# Single edits to a minibinder against a Polyangium phosphatase

The target is a dual specificity protein phosphatase family protein from Polyangium.

Target sequence: MAVGVIDWRMLLVFGWPALSWALVGFAYLWPGAGIFEKRGARLTWHRKLLLLPHMVLLYATWHAVRALSREPAFARLGEDILIGRRLLPGEFPAVRTVVDLAAELDEHIPAGTTYLSCPILDGAPLPPDVLRQVAKRISAAPAPVYIHCAQGHGRTAMVASAVLLERGVATSVDAALTLVREARPAARPNRAQVQALLDAWAQVR

Starting binder sequence: MKLIYFILFILNDIEFVKIASKIIEEEEKDDDYEESKKDPNYKYEDYDPDKALQYAAALHFAFSIYFIIKKILLILILN

Co-folded model of the target and the binder:
Amino acid sequence: MAVGVIDWRMLLVFGWPALSWALVGFAYLWPGAGIFEKRGARLTWHRKLLLLPHMVLLYATWHAVRALSREPAFARLGEDILIGRRLLPGEFPAVRTVVDLAAELDEHIPAGTTYLSCPILDGAPLPPDVLRQVAKRISAAPAPVYIHCAQGHGRTAMVASAVLLERGVATSVDAALTLVREARPAARPNRAQVQALLDAWAQVR
Amino acid sequence: MKLIYFILFILNDIEFVKIASKIIEEEEKDDDYEESKKDPNYKYEDYDPDKALQYAAALHFAFSIYFIIKKILLILILN
């Protein structure tokens, strides 16, 4: 048996990241976005500590992508909706409501804005009933509204499309997806997120 | 020397997280969307959302295993 089988530095460098990634992976099966325990705009410090290696890599990756990307931080979707990535303080446009879809990142709420939290795991759909309820809540919020996740791509596209459908601006899922992609070309839900939209609006609309 | 290997391992981890996030968010529906634009009667095939959740979980578990393997490899390299 090699010396150093239990080296505390190796446990911290590799064991802790392995545990954090396994816990987040398990959350996709059960119990969902709750693994991050985001309370309002902030994750609790206990969950930050438990998942710290995963979160450090996520934040490092988010900053790297933001710094190297040529994609605008946000785009206008019609008259009173903006969609985009998570914003740094000082990047916020003049909006009355911020809709935060990221389960995994802290949010900096601009003073005097309404904050709506709907934490979603990266790549996950919302159940159709919940998606309709979220679209109704956003539609009733003070406009203009900023809808975002981490990158403003999958989760943002799903929820923004749902808002367009709820308001009747789009009369089909395909029409909603087209409007969102025209505003922000990388805003494309994955197939599961599209299915949630189809299930939510297939029966009545 | 050890520091260099540690830095290279961390940079590699960032690149893998970028790839994994892209795979999870990758829109395989570009083909479905493009077909729906060409044919107004095109119908999306039913998709089980549990597949996407299971795929995301599997990628995270693979990273968990990857970090364990990196520990073993680092020990071998430094010895």

Nothing here was measured experimentally; all structures and binding effects are computational predictions.

1. The first mutant has serine in place of Asp31, a residue of the binder's first helix with no lasting target contact. Judged against the parent, here the starting design, its predicted hold is looser, and Asp31 stays. The mutant cannot be placed reliably on the target, and the contacts do not explain why.

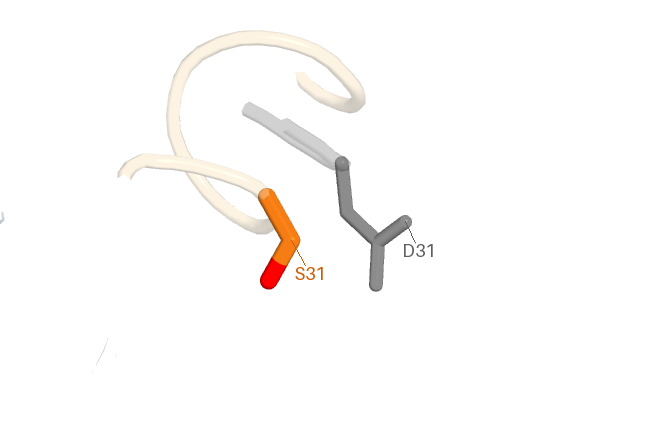
Serine in place of Asp31, with the old side chain gray and the new one orange; target residues, otherwise blue, are too distant to appear. Throughout, dashed lines are the polar contacts of just the one model drawn; only those that persist from model to model count as bonds in the text.

2. This mutant has phenylalanine in place of Ser64, which sits in the binder's third helix against target Ala18 and Ala22 and hydrogen-bonds to the Ala18 backbone. All told, it is predicted to bind more strongly, and it becomes the parent. The ring meets the same alanines, and the binder shifts: its His60 gains a hydrogen bond to target His54, while its Val17 leaves target Leu57 and Thr61 and its Ile24 leaves target Asp122. Covering the small, nonpolar alanines with a broad ring probably repays the loss of serine's hydrogen bond.

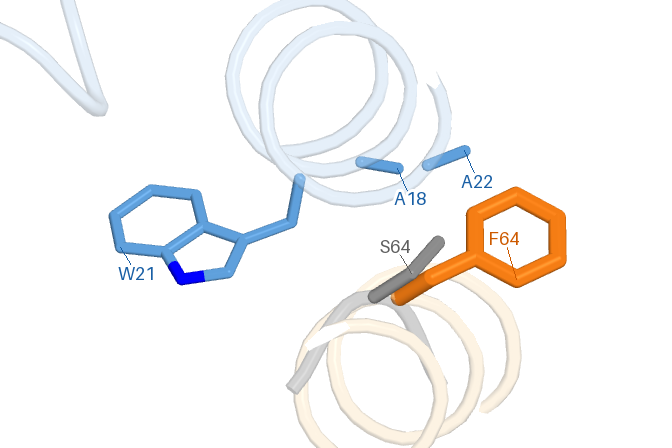
Phenylalanine in place of Ser64, with target Ala18, Trp21 and Ala22.

3. The edit is glutamine in place of Ala57, a third-helix residue that grazes target Gly25 and Tyr28. Bearing it, the binder is expected to bind far less strongly, so alanine is retained. No dependable binding position emerges. A long polar side chain may fit poorly this close to the target helix.

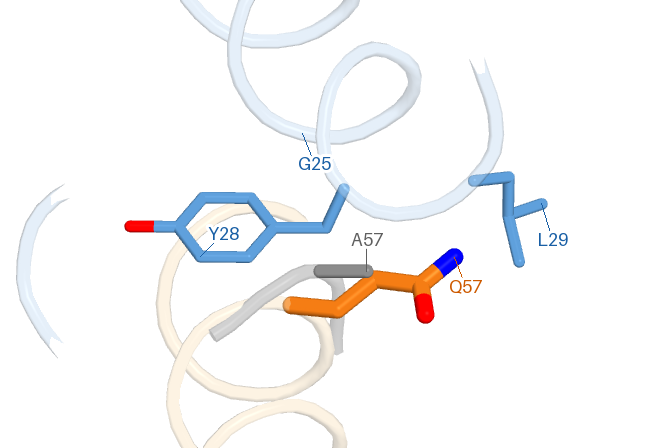
Glutamine in place of Ala57, with target Gly25, Tyr28 and Leu29.

4. Next is tryptophan in place of His60, which reaches from the third helix to target Trp21, Val24, Gly25 and Tyr28 and hydrogen-bonds to target His54. The edit pushes predicted binding sharply downward and is discarded. The modelled complex is uncertain, but the larger ring plausibly crowds the site and cannot reproduce histidine's hydrogen bond.

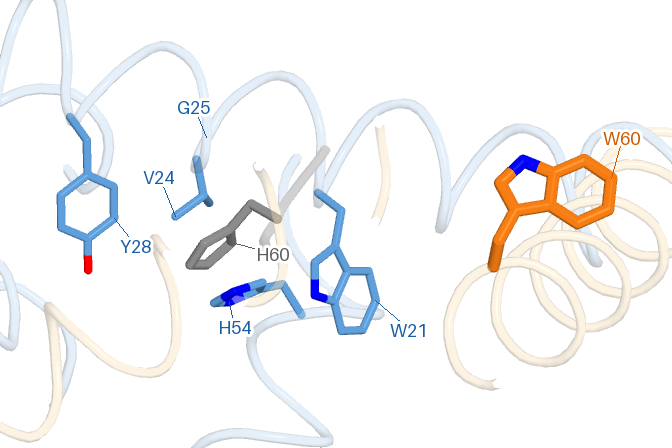
Tryptophan in place of His60, overlaid on the parent's pose, with target Trp21, Val24, Gly25, Tyr28 and His54.

5. This mutant has tyrosine in place of Phe67, a third-helix residue nestled among target Phe14, Pro17, Ala18 and Trp21. It is predicted to bind far less avidly than the parent, which stands. Its position on the target is unresolved. Tyrosine adds only a hydroxyl, which these nonpolar surroundings probably offer neither room nor a partner.

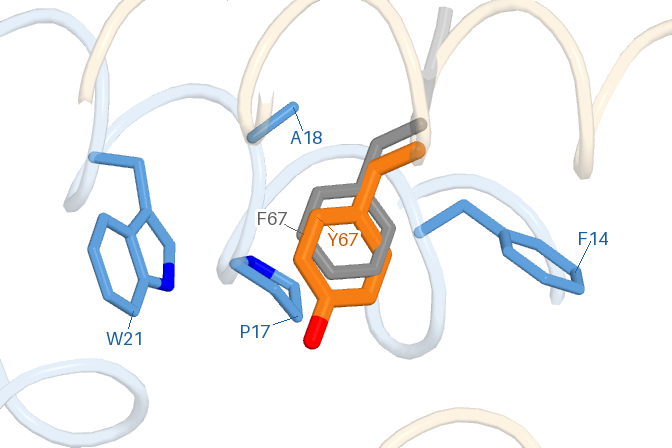
Tyrosine in place of Phe67, with target Phe14, Pro17, Ala18 and Trp21.

6. The edit puts lysine in place of Leu53, which lies early in the third helix against target Tyr28 and Ala124. Judged against the parent, the computed hold is much looser, and leucine stays. No reliable arrangement appears, perhaps because a charged amine is costly to pull out of water into a spot suited to leucine.

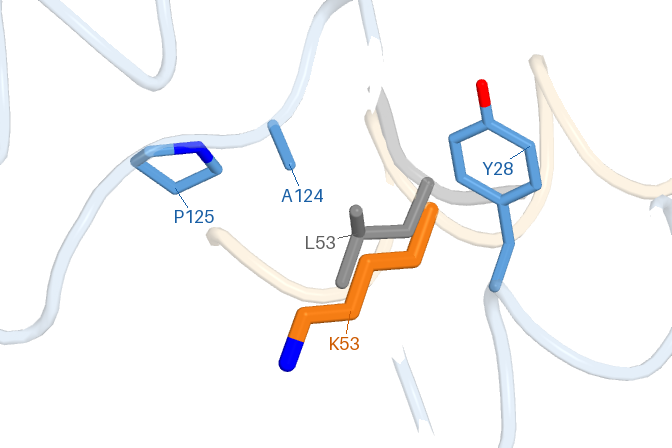
Lysine in place of Leu53, with target Tyr28, Ala124 and Pro125.

7. Here asparagine stands in place of Leu78, which brushes target Met10 from the end of the third helix. All told, the mutant is predicted to bind much more weakly and is set aside. Its placement is uncertain. So light a contact hardly explains the loss, although asparagine is both polar and a poor helix former.

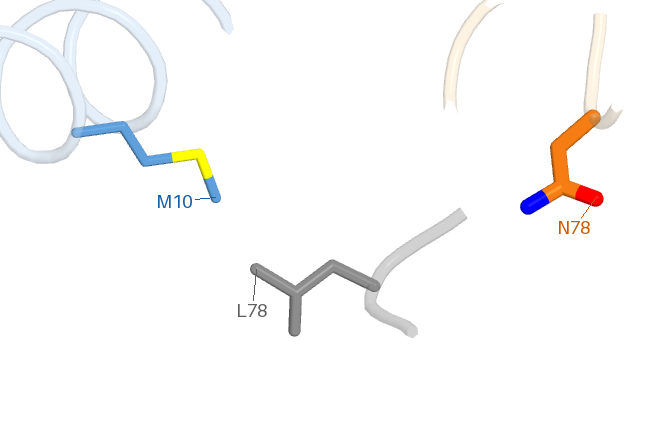
Asparagine in place of Leu78, overlaid on the parent's pose, with target Met10.

8. This mutant has leucine in place of Lys71, a third-helix residue resting on target Phe14. Bearing the edit, the binder is expected to bind more strongly, and it becomes the parent. Leu71 touches target Met10 as well as Phe14, and an uncharged, branched side chain probably suits this greasy patch better. Elsewhere, the backbones of binder Asp30 and Asp31 gain hydrogen bonds to target Arg191, while binder Tyr47 stops packing against target Gln195.

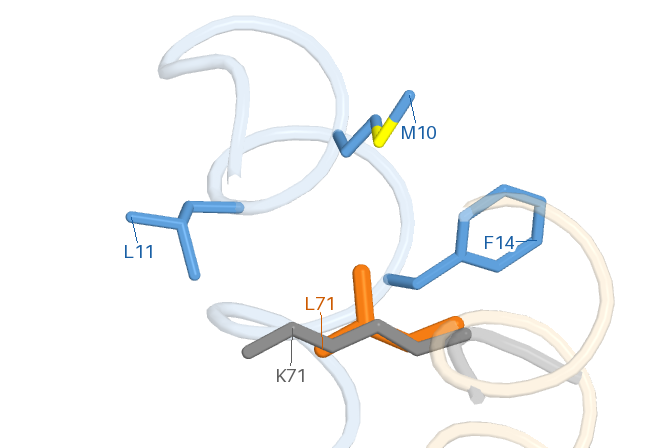
Leucine in place of Lys71, with target Met10, Leu11 and Phe14.

9. The edit is valine in place of Ala52, which only skims target Gly123, Asn190 and Ala192 from early in the third helix. It pushes predicted binding upward and is carried forward. Val52 settles against target Asn190 and Ala192, and binder Tyr33 gains contact with target Arg191. The added methyl groups appear to fill a gap that alanine leaves open.

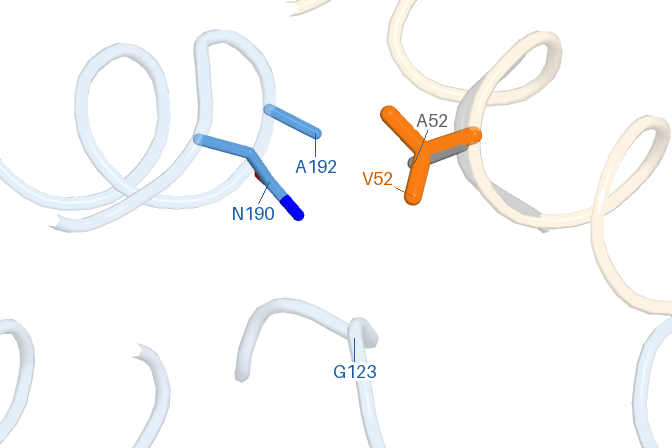
Valine in place of Ala52, with target Gly123, Asn190 and Ala192.

10. Next is glutamate in place of Leu8, a first-helix residue with no persistent target contact. The mutant is expected to bind far less avidly than the parent and is dropped. Glu8 also stays clear of the target, yet binder Asp30 and Asp31 lose their backbone bonds to target Arg191, which gains a salt bridge with binder Asp32. Direct contact cannot explain the result; the charge may disturb the binder's own fold.

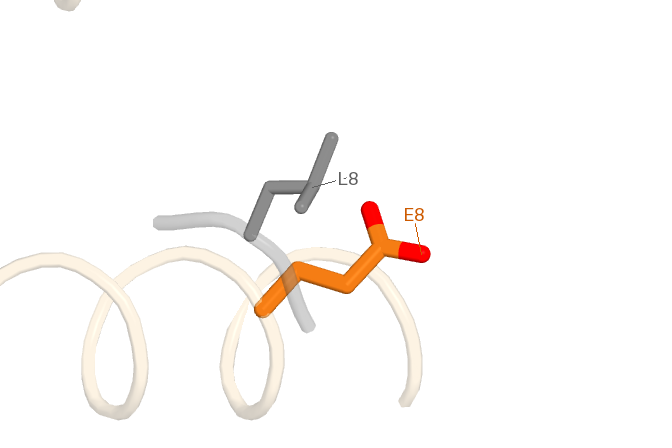
Glutamate in place of Leu8, with the parent overlaid on the mutant's pose and no target residue near enough to draw.

11. This mutant has phenylalanine in place of Leu74, which lies in the third helix against target Met10 and Phe14. Judged against the parent, its modelled hold is looser, so leucine remains. The ring keeps the same partners, but binder Tyr44 loses its backbone bond to target Gln195, and binder Val52 leaves target Asn190. The extra bulk may nudge the binder enough to weaken distant contacts.

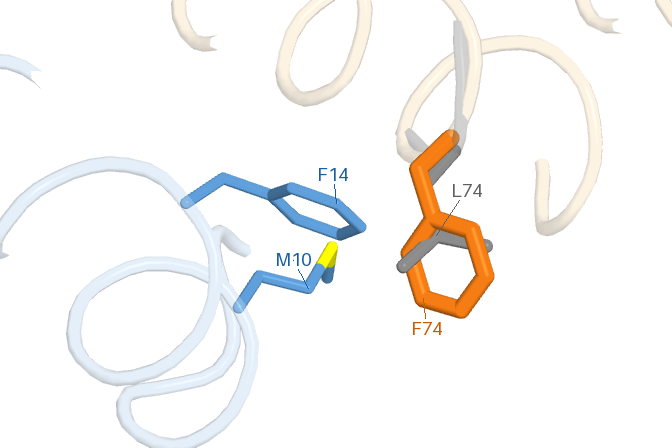
Phenylalanine in place of Leu74, with target Met10 and Phe14.

12. The edit puts threonine in place of Tyr47, a binder loop residue that leans on target Arg191 and Ala192 and hydrogen-bonds through its backbone to target Gln195. All told, predicted binding is weaker, and tyrosine stays. Thr47 concentrates on Arg191, touching it and bonding through both side chain and backbone. Other contacts to that arginine rearrange, with losses that include the backbone bonds from binder Asp30 and Asp31. The new hydrogen bonds apparently do not make up for the ring and the earlier network.

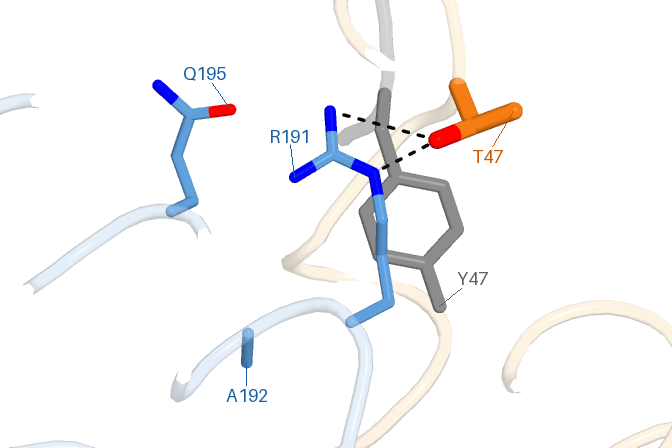
Threonine in place of Tyr47, with target Arg191, Ala192 and Gln195.

13. Here tryptophan stands in place of Tyr42, a residue of the same loop that just reaches target Arg191. Bearing the edit, the binder is predicted to bind less strongly, and the parent is kept. Trp42 touches the arginine just as lightly, while binder Ser36 leaves it and binder Tyr44 loses hydrogen bonds to target Gln195 and Asp199. The larger ring may unsettle the loop.

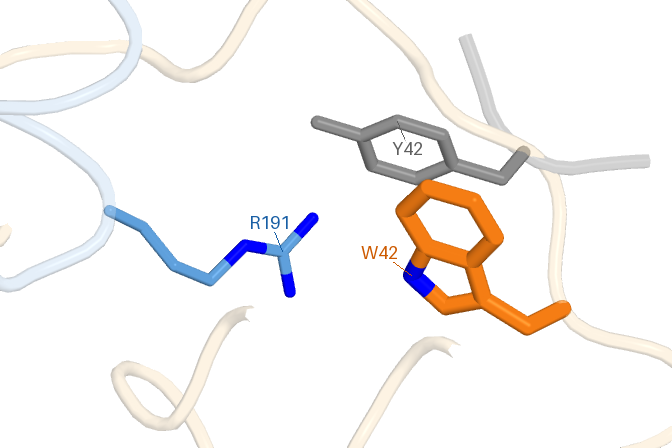
Tryptophan in place of Tyr42, with target Arg191 and the parent overlaid on the mutant's pose.

14. The edit is isoleucine in place of Leu78, which in the present parent meets target Ile6 and Met10. It leaves predicted binding about where it was and is not adopted. Ile78 retains only Met10. Set beside the asparagine mutant, this suggests that nonpolar character matters more than exact shape at this helix end.

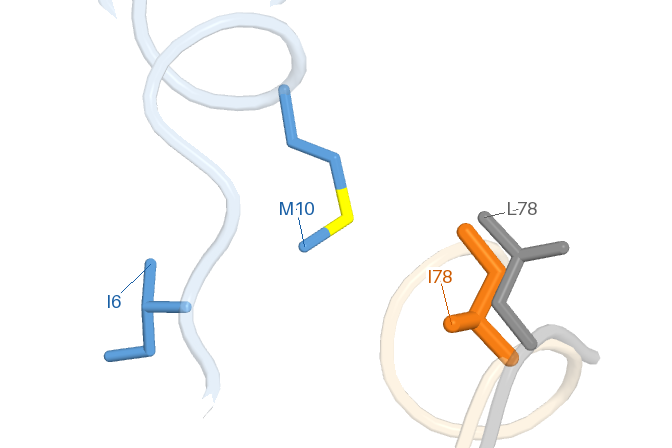
Isoleucine in place of Leu78, with target Ile6 and Met10.

15. This mutant has glutamate in place of Ala57, which now rests against target Leu29. It is expected to bind far less avidly than the parent and is rejected. Glu57 still touches Leu29, but binder Phe61 loses that contact and binder Leu53 parts from target Tyr28. Since neutral glutamine also fares badly here, size or polarity is a likelier cause than charge alone.

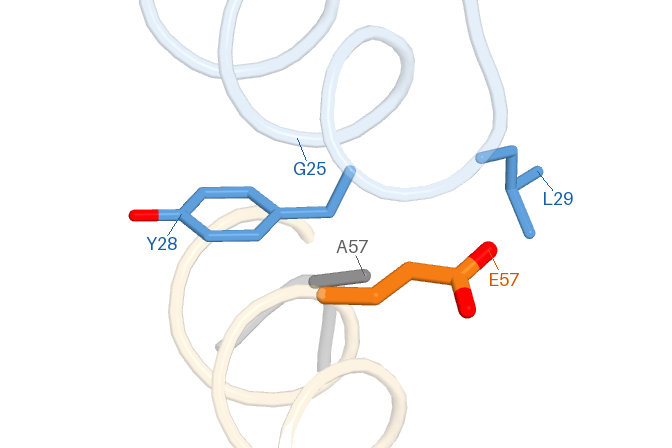
Glutamate in place of Ala57, with target Gly25, Tyr28 and Leu29.

16. Next is valine in place of Ile75, a third-helix residue in glancing contact with target Met10. Judged against the parent, the predicted hold is neither clearly firmer nor looser, and isoleucine stays. Val75 sits against Met10, and binder Asn79 reaches target Gly4. This edge of the interface seems to accept either branched, nonpolar side chain.

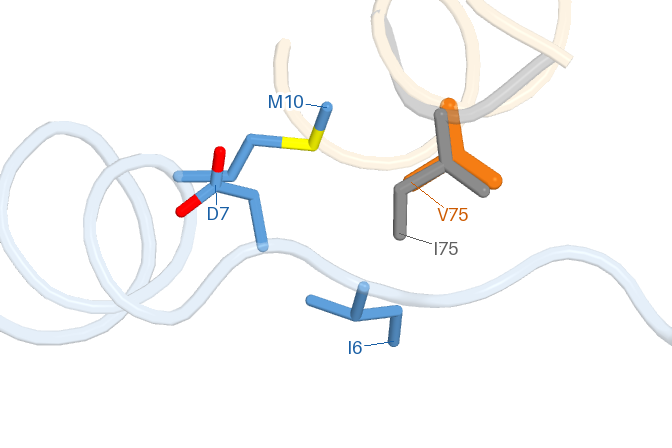
Valine in place of Ile75, with target Ile6, Asp7 and Met10.

17. The edit puts arginine in place of Lys70, a third-helix residue lying against target Phe14. All told, the mutant is predicted to bind much more weakly, and lysine is retained. Arg70 still meets Phe14, but binder Tyr33 and Val52 leave target Arg191 and Asn190, respectively, and binder Tyr47 loses its backbone bond to target Gln195. The local contact does not explain so large a loss; the broader charged group may alter how the binder sits.

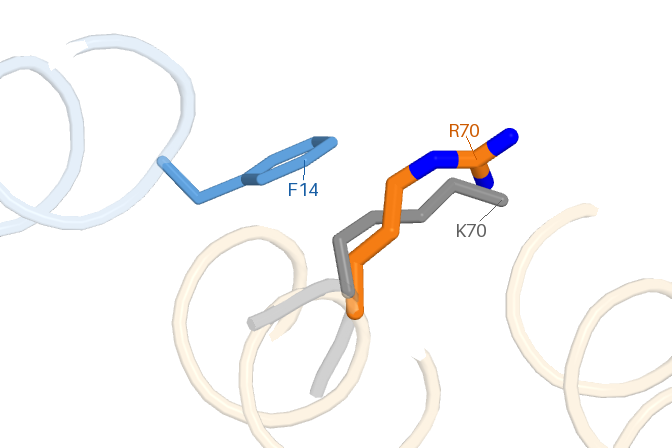
Arginine in place of Lys70, with target Phe14.

The best design overall carries phenylalanine in place of Ser64, leucine in place of Lys71 and valine in place of Ala52. It is predicted to bind far better than the starting design, and its interface is modelled with confidence.

Final binder sequence: MKLIYFILFILNDIEFVKIASKIIEEEEKDDDYEESKKDPNYKYEDYDPDKVLQYAAALHFAFFIYFIIKLILLILILN

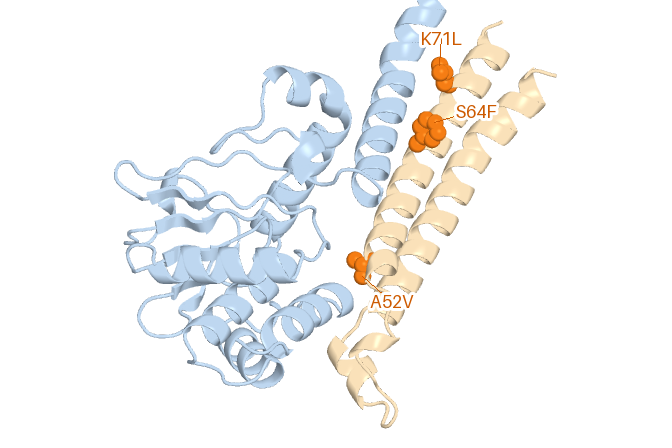
The final complex, with the target pale blue, the binder pale orange and the side chains that differ from the start as orange spheres.

The predictions favor a largely nonpolar face on the binder's third helix, laid along the target from Ile6 to Leu29. At its center, binder Phe61, Phe63, Phe64 and Phe67 supply aromatic rings, and His60 combines packing with a hydrogen bond. Aliphatic side chains suit binder positions 52, 53, 71, 74 and 78, with some freedom of shape at 78 and nearby 75. Position 57 does best with a small alanine, and position 70 with lysine rather than arginine.

A second patch, around target Arg191 and Gln195, favors the backbone hydrogen bonds of binder Asp30 and Asp31 and the rings of binder Tyr33, Tyr44 and Tyr47. The predictions argue against adding polar or charged groups at binder positions 8, 53, 57, 67 and 78, enlarging the residues at 42, 60 and 74, or trading the ring at 47 for a small polar side chain. They favor adding nonpolar surface where a small or charged residue leaves the target incompletely covered.